Student: The target is a DUF4304 domain-containing protein from an uncultured Campylobacter species.

Target sequence: MKAKFDELIAQVKPLFKDNGFTKNGLNFYKNTPKFIYVVNLQKSSGNTAFETRFYVNCGIYGAFIDTATGKETVSKPKEYECHFRDRISSIIDSKAAYYEINENTDTAVPCKNLSSDLKAAFRFFDEIKTER

Starting nanobody: QVQLQESGGGLVQAGGSLRLSCAASAAIDDFTSVGWYRQAPGKERAAAAAAIFLNFSYAADSVKGRFTISRDNAKNTVYLQMNSLKPEDTAVYYCAAQGGDPRFSKYWGQGTQVTVSS

This is the structural model for those sequences.
């Protein structure tokens, strides 16, 4: 099961790289002058040896917001440290609230679905980035 | 604990307009984001319709140009002006807000029903 999940991650990693994200564990970061965009792959705590369920969380972090409220800034914010955060399914109205794989899964299938959803999330981030 | 109260929902004919209000128990500037989410019939989760994140406002592609989000800081209230309504806009509309606290749960209202008849 861990091998299938790691295989899926390896398959989607080039999409993140091509869109300016860098990986740190299950967190992907895209830095811009004003914001850090975060995508987090969160494994369910109830996973079994036969099935891995995971969620995709999106976040937007603005260091200037922490500065304005007297808080220390973070260079690699956790998704839960972001000033905007939600599940990807709430942002892009995806069909599914989560993703599942098992030891028989052809990872190319969930990779295609996840990649489509990620591209939609990246367009959402780009809309925020172009606001003045 | 922050309270959010939606109002302004109802039944409206296609092509009509509604204005939703979200009254907050705290100043709007205390939140990093305030927005409107909608859950259409048969959907498992509410999806963003329009939101203010700091000084940026945005709207989902399906409502862009028709829905406008705004605020009245003196009244601690956020509005969603919905014009040119379509039957596809039928949903329960929720106000949701996120503060700067890293413990980070969104505050949610109880929802208001919007029904657009053809």
């Amino acid at each position: 099961m861990k091998a299938k999940f790691d295989e899926l991650i390896a398959q989607v990693k080039p999409l993140f790289k091509d869109n300016g994200f860098t990986k740190n564990g299950l967190n992907f970061y895209k830095n811009t002058p004003k914001f850090i965009y975060v995508v987090n792959l969160q494994k369910s705590s109830g996973n079994t040896a036969f099935e891995t369920r995971f969620y995709v969380n999106c976040g937007i972090y603005g260091a200037f917001i922490d500065t304005a409220t007297g808080k220390e800034t973070v260079s690699k914010p956790k998704e839960y440290e972001c000033h905007f955060r939600d599940r990807i399914s709430s942002i892009i109205d995806s069909k599914a609230a989560y993703y599942e794989i098992n030891e028989n899964t052809d990872t190319a299938v969930p990779c295609k679905n996840l990649s489509s959803d990620l591209k939609a999330a990246f367009r959402f981030f780009d809309e925020i980035k172009t606001e003045r | 604990q922050v309270q959010l109260q939606e109002s302004g929902g109802g039944l409206v004919q296609a092509g009509g307009s509604l204005r939703l209000s979200c009254a907050a128990s705290a100043a709007i500037d205390d939140f990093t984001s305030v927005g409107w989410y909608r859950q259409a019939p048969g959907k498992e989760r509410a999806a963003a319709a329009a939101a203010i994140f700091l000084n940026f406002s945005y709207a989902a592609d399906s409502v862009k140009g028709r829905f406008t989000i705004s605020r009245d800081n003196a009244k601690n209230t956020v509005y969603l002006q919905m014009n040119s309504l379509k039957p596809e806009d039928t949903a329960v509309y929720y106000c949701a807000a996120q503060g700067g606290d890293p413990r980070f749960s969104k505050y949610w209202g109880q929802g208001t029903q919007v029904t657009v008849s053809s």

Tutor: All structures and outcomes here are computed predictions, with no experiment to confirm them.

Student: Numbering sequentially along each chain, the first variant changes binder threonine 32 to tryptophan in CDR1 and phenylalanine 104 to methionine in CDR3. Thr32 rests against target His83 and hydrogen-bonds to its backbone, while Phe104 grazes target Arg85. How is the favourability of binding affected?

Tutor: It is predicted to be unaffected, so the starting design remains the parent. Trp32 reaches target Ile65 and His83 but loses the hydrogen bond, and Met104 finds no steady partner. Gains and losses may cancel.

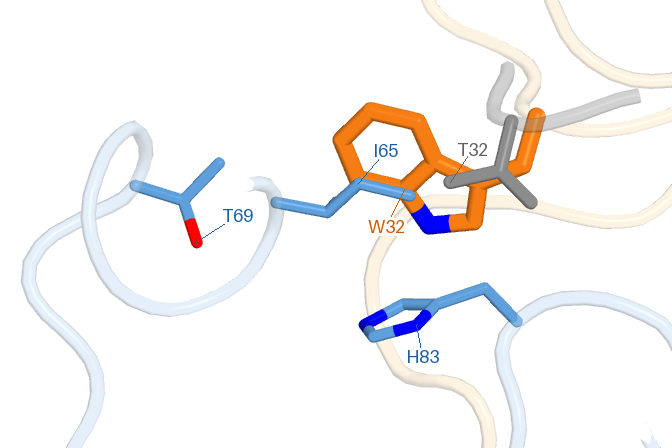
Threonine 32 to tryptophan near target Ile65, Thr69 and His83, with the old side chain gray, the new orange and target residues blue. Dashes in these pictures mark polar contacts in a single prediction; the text counts only contacts that most of the models share.

Student: Take serine 33 to isoleucine with proline 102 to glutamine. Ser33 brushes target His83 and Phe84, and Pro102 brushes target Lys71 and Tyr80. Weaker binding, or stronger?

Tutor: Weaker, the prediction says, so both are dropped. The complex cannot be modelled reliably, leaving no contacts to explain why.

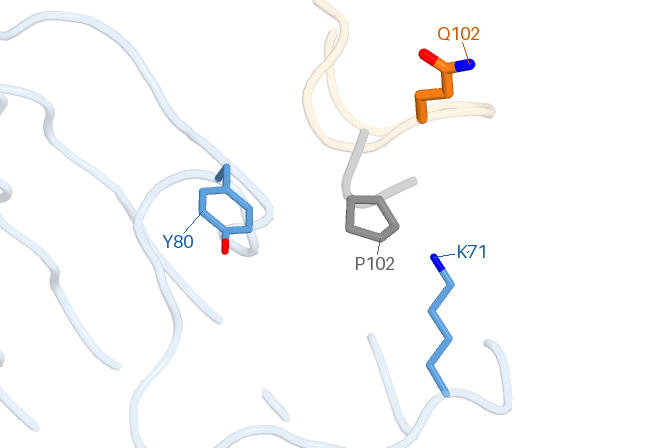
Proline 102 to glutamine, laid onto the parent's pose beside target Lys71 and Tyr80.

Student: Is proline 102 to isoleucine alone, at that lightly touching CDR3 position, worth pursuing?

Tutor: Not for predicted binding, which is unchanged, so the parent stays. Ile102 makes no lasting contact, suggesting the position contributes little in this pose.

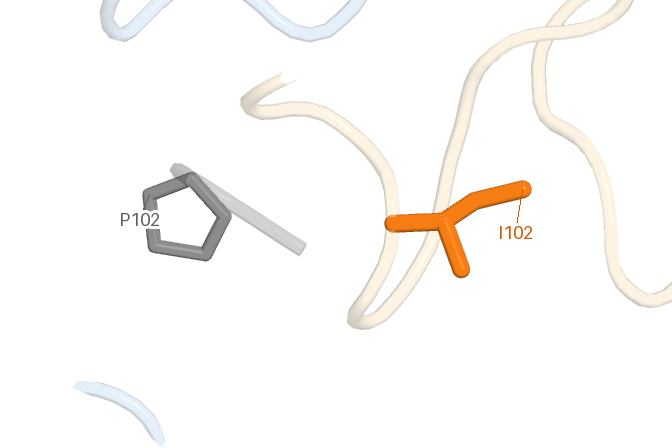
Proline 102 to isoleucine, with the parent laid onto the new pose and no target residue close enough to draw.

Student: In CDR2, Ser57 just reaches target Glu131. Is serine 57 to methionine favourable or unfavourable?

Tutor: Favourable, as modelled, and this becomes the parent. Met57 has no steady contact itself, but binder Ile52 now lies against target Phe84 and Phe124, while some other packing is lost. The benefit may come indirectly, from CDR2 resettling.

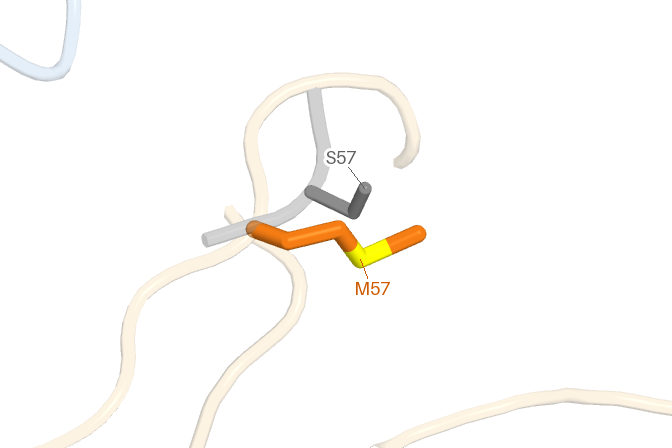
Serine 57 to methionine, with no target residue close enough to draw.

Student: Binder Phe53, also in CDR2, sits against target Phe35, Ile60, Ile65 and His83. What does phenylalanine 53 to valine do to affinity?

Tutor: Predicted affinity rises greatly, and valine is carried forward. The binder shifts, placing Val53 against target Phe84, Phe124 and Ile128. Framework Lys43 gains a salt bridge to target Asp93, and framework Arg45 a hydrogen bond to target Ser94, though bonds to target Asp86 and Ser90 go. A compact, branched side chain probably lets the loop settle onto this hydrophobic patch.

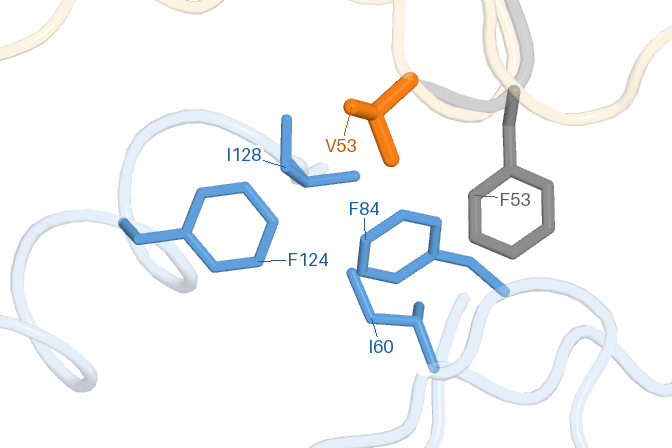
Phenylalanine 53 to valine near target Ile60, Phe84, Phe124 and Ile128, with the parent laid onto the new pose.

Student: Next in CDR2 come alanine 51 to isoleucine and phenylalanine 56 to tyrosine. Ala51 has no regular contact, while Phe56 leans on target Phe35, Ile128 and Lys129. Weaker than the parent, or stronger?

Tutor: Stronger, by prediction, and both are kept. Tyr56 retains that packing, extends it to target Thr130 and Arg132, and hydrogen-bonds to target Lys34 and the backbone of Lys129 and Thr130. Ile51 only grazes target Phe124. The added hydroxyl plausibly suits this polar rim, but neither mutation is tested alone.

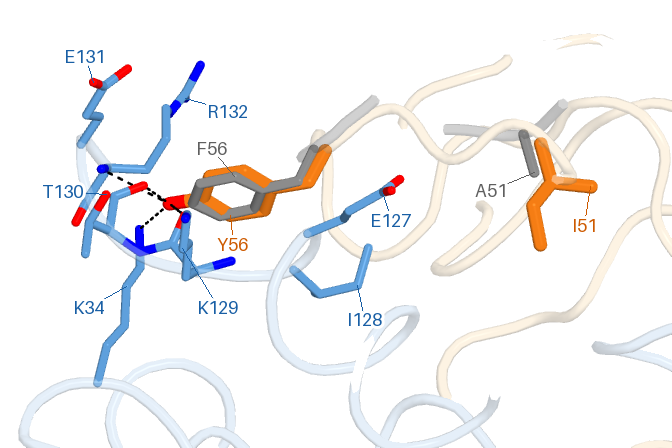
Phenylalanine 56 to tyrosine and alanine 51 to isoleucine, with target Lys34 and Glu127 through Arg132.

Student: Binder Asn55 makes only glancing contact with target Arg132. Is asparagine 55 to glutamine worth pursuing?

Tutor: No, it is predicted to bind far worse. Gln55 hydrogen-bonds to target Lys34, but the pose moves and binder Arg45 loses target Ser89, Ser94 and Ala97. The longer side chain may upset the loop's seating, costing more than the new bond returns.

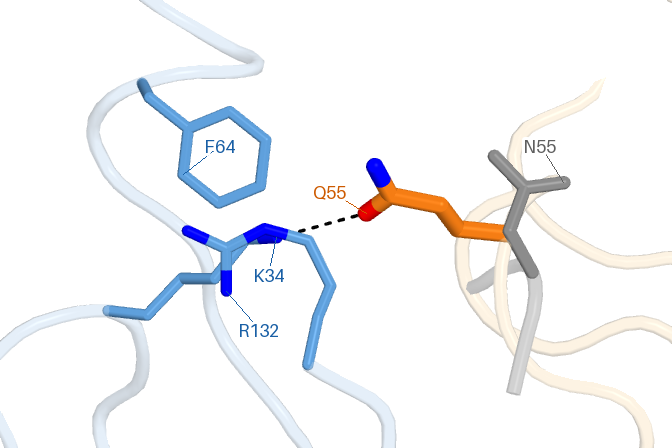
Asparagine 55 to glutamine beside target Lys34, Phe64 and Arg132.

Student: Binder Ser33 now rests on target Phe84, and binder Ile51 skims target Phe124. Is serine 33 to leucine with isoleucine 51 to aspartate favourable or unfavourable?

Tutor: Strongly unfavourable in the model, so neither stays. Leu33 still meets target Phe84, Asp51 has no stable partner, and binder Arg45 loses the same contacts as the pose shifts. A charge beside a hydrophobic patch could be costly, as could bulk at 33, where isoleucine also features in a losing pair.

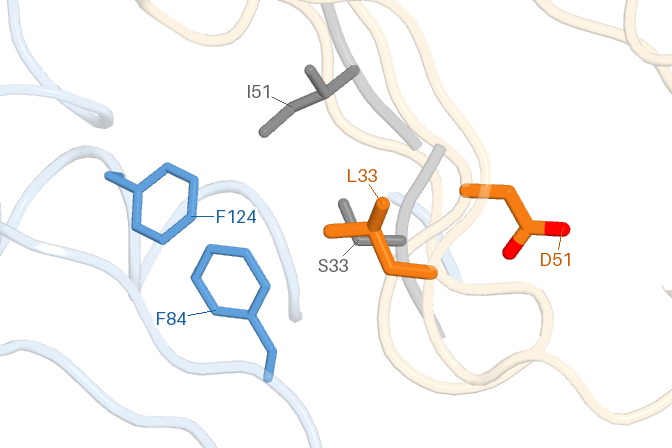
Serine 33 to leucine and isoleucine 51 to aspartate, with target Phe84 and Phe124.

Student: Binder Val53 nestles against target Phe84, Phe124 and Ile128. How does valine 53 to histidine affect the favourability of binding?

Tutor: It falls sharply in the prediction, so valine stays. His53 lies against target Phe64 and Ile65 instead, in an altered pose. Its ring is probably too large and polar for valine's site.

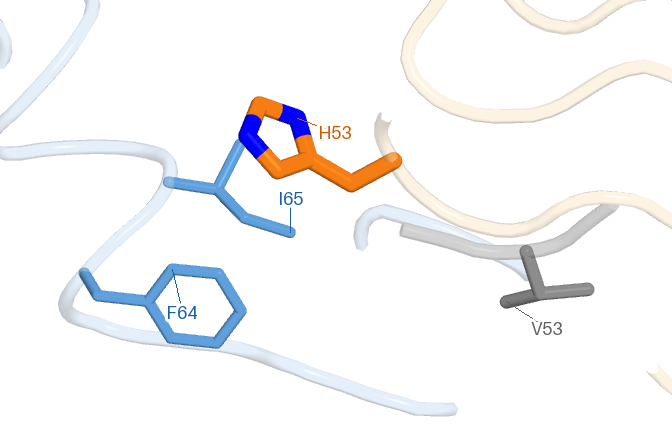
Valine 53 to histidine near target Phe64 and Ile65, with the parent laid onto the new pose.

Student: Consider leucine 54 to alanine together with asparagine 55 to glutamine. Leu54 contacts target Phe35 and Ile60, and Asn55 brushes target Arg132. Weaker or stronger?

Tutor: Much weaker binding is expected, and the parent stands. The binder moves, Ala54 has no steady contact, and Gln55 only skims target Lys34 and Phe64. Since glutamine alone already fares badly, this says little about alanine.

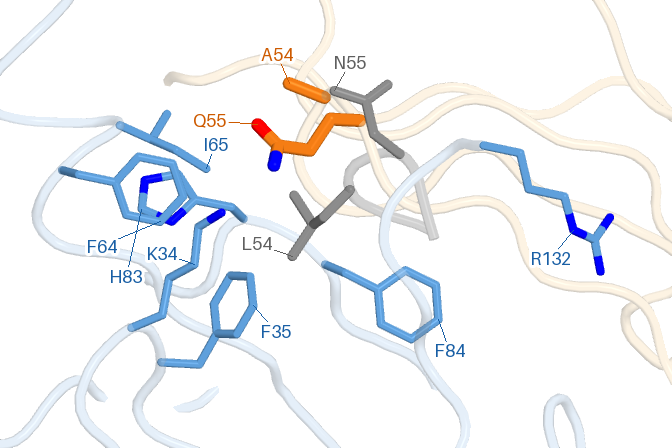
Leucine 54 to alanine and asparagine 55 to glutamine, with target residues including Lys34, Phe35, Phe64 and Arg132.

Student: In CDR3, Gly99 scarcely reaches target His83. Is glycine 99 to leucine worth pursuing?

Tutor: Not for binding, which is computed to be about equal, so glycine remains. Leu99 touches target His83 just as lightly, so its bulk seems tolerated but unused.

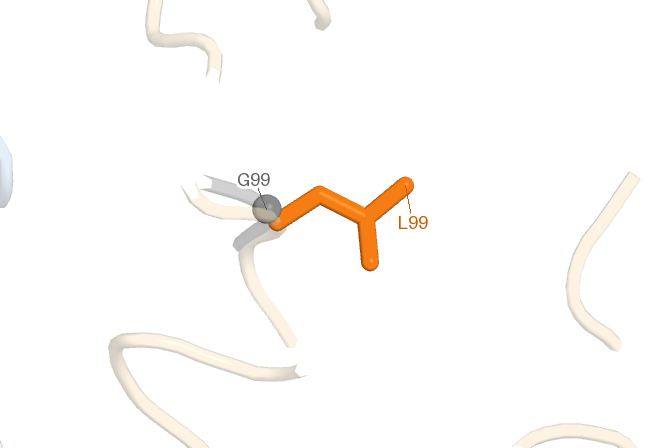
Glycine 99 to leucine, with no target residue close enough to draw.

Student: What about tyrosine 56 to tryptophan with proline 102 to isoleucine? Tyr56 hydrogen-bonds to target Lys34, Lys129 and Thr130. Pro102 now rests on target Tyr80 and Glu81, and its backbone bonds to target Arg85. Favourable or unfavourable?

Tutor: Very unfavourable, as predicted binding goes, and both are discarded. Trp56 lies against target Ile128, Glu131 and Arg132 without tyrosine's hydrogen bonds, and Ile102 loses steady contact. Either loss could matter, since isoleucine's earlier neutral result comes from a parent where proline does little.

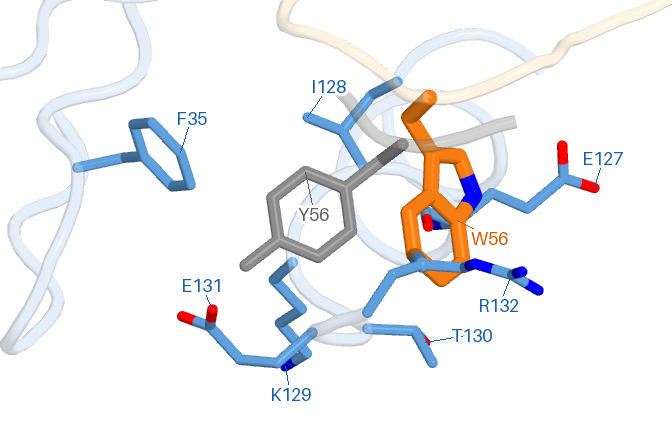
Tyrosine 56 to tryptophan, with target Phe35 and Glu127 through Arg132.

Student: Now valine 53 to glycine with glycine 99 to serine. Val53 occupies the patch around target Phe124, and Gly99 grazes target His83. What happens to affinity?

Tutor: Modelled affinity drops steeply, and the parent is retained. In a shifted pose, Ser99 gains a backbone hydrogen bond to target Arg85, but Gly53 merely brushes target Ile65. Glycine probably sacrifices packing and loosens the loop, although serine's share is not isolated.

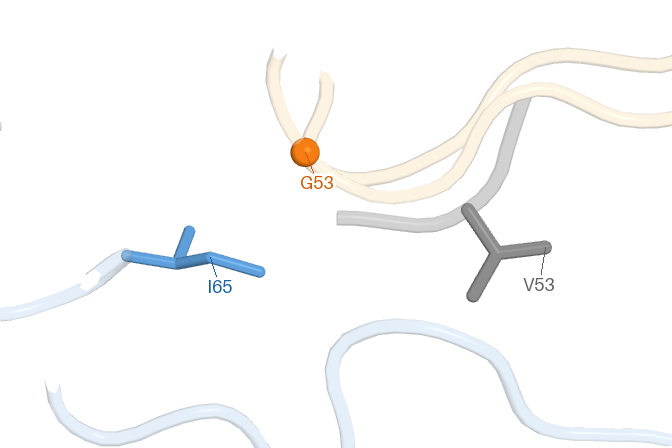
Valine 53 to glycine near target Ile65, with the parent laid onto the new pose.

Student: In CDR3, take glutamine 98 to glutamate and arginine 103 to lysine. Gln98 contacts target Phe84 and hydrogen-bonds to the backbone of target Arg85, a residue binder Arg103 hardly reaches. Weaker or stronger?

Tutor: Far weaker, by prediction, so neither is kept. Glu98 preserves its contacts, and Lys103 gains a salt bridge to target Asp66 and a hydrogen bond to target Glu81. Yet the pose moves, separating binder Ser33 from target Phe84, and binder Arg45 from target Ser89 and Ser94. The local contacts don't explain the drop, though burying glutamate's charge might contribute.

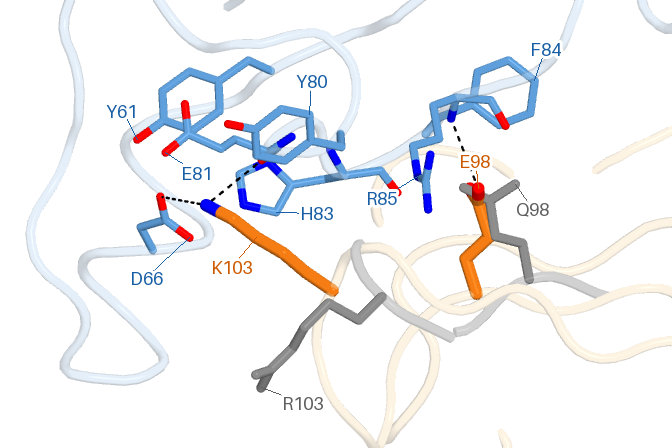
Glutamine 98 to glutamate and arginine 103 to lysine, with target residues including Asp66, Glu81, Phe84 and Arg85.

Student: In CDR2, Leu54 lies against target Phe35 and Ile60, and binder Tyr58 against target Ile91, Phe124 and Glu127. Is leucine 54 to alanine with tyrosine 58 to phenylalanine worth pursuing?

Tutor: Yes, it is predicted to bind better, and both are kept. The pose shifts, with Ala54 moving to target Phe64 and Ile65, and Phe58 settling among target Phe35, Tyr37, Ile60, Phe124, Phe125 and Glu127. Without its hydroxyl, the ring may more readily fill the hydrophobic space that leucine vacates, but the credit belongs to the pair.

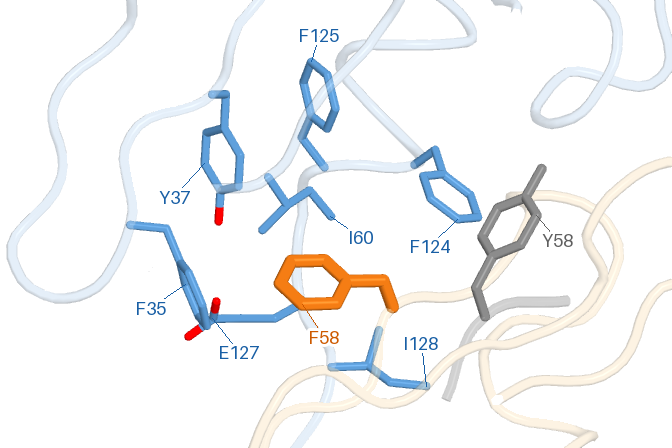
Tyrosine 58 to phenylalanine among target residues including Phe35, Tyr37, Ile60, Phe124 and Phe125.

Student: Which design is best overall?

Tutor: That last variant, predicted to bind far better than the start, with a confidently modelled interface. It carries Ile51, Val53, Ala54, Tyr56, Met57 and Phe58, all in CDR2.

Final sequence: QVQLQESGGGLVQAGGSLRLSCAASAAIDDFTSVGWYRQAPGKERAAAAAIIVANYMFAADSVKGRFTISRDNAKNTVYLQMNSLKPEDTAVYYCAAQGGDPRFSKYWGQGTQVTVSS

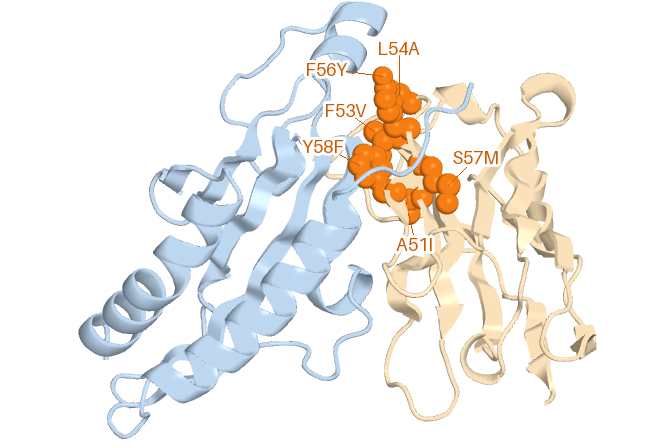
The whole final complex, with the target pale blue, the binder pale orange and side chains differing from the start as orange spheres.

Student: So what does this target want from a binder?

Tutor: The predictions favour a CDR2 fitted to the hydrophobic surface around target Phe35, Ile60, Phe84 and Phe124. The clearest preference is compact, nonpolar valine at binder position 53, which finally rests on target Phe35. Paired mutations support aliphatic Ile51 with Tyr56 at the polar rim, and small Ala54 with a nonpolar ring at 58. Methionine suits 57, whose backbone ends up bonded to that of target Ile128.

Around this core, binder Thr32, Ser33 and Gln98 offer neutral polar groups to the target backbone at His83 and Arg85, while framework Lys43 and Asp61 form salt bridges with target Asp93 and Arg123, respectively.

The predictions argue against the rings tried at 53 and glutamine at 55. Less certainly, because the mutations come in pairs, they disfavour glycine at 53, bulk at 33, tryptophan at 56 and negative charge at 51 or 98. They also warn against trusting a new hydrogen bond or salt bridge without checking how the rest of the binder sits.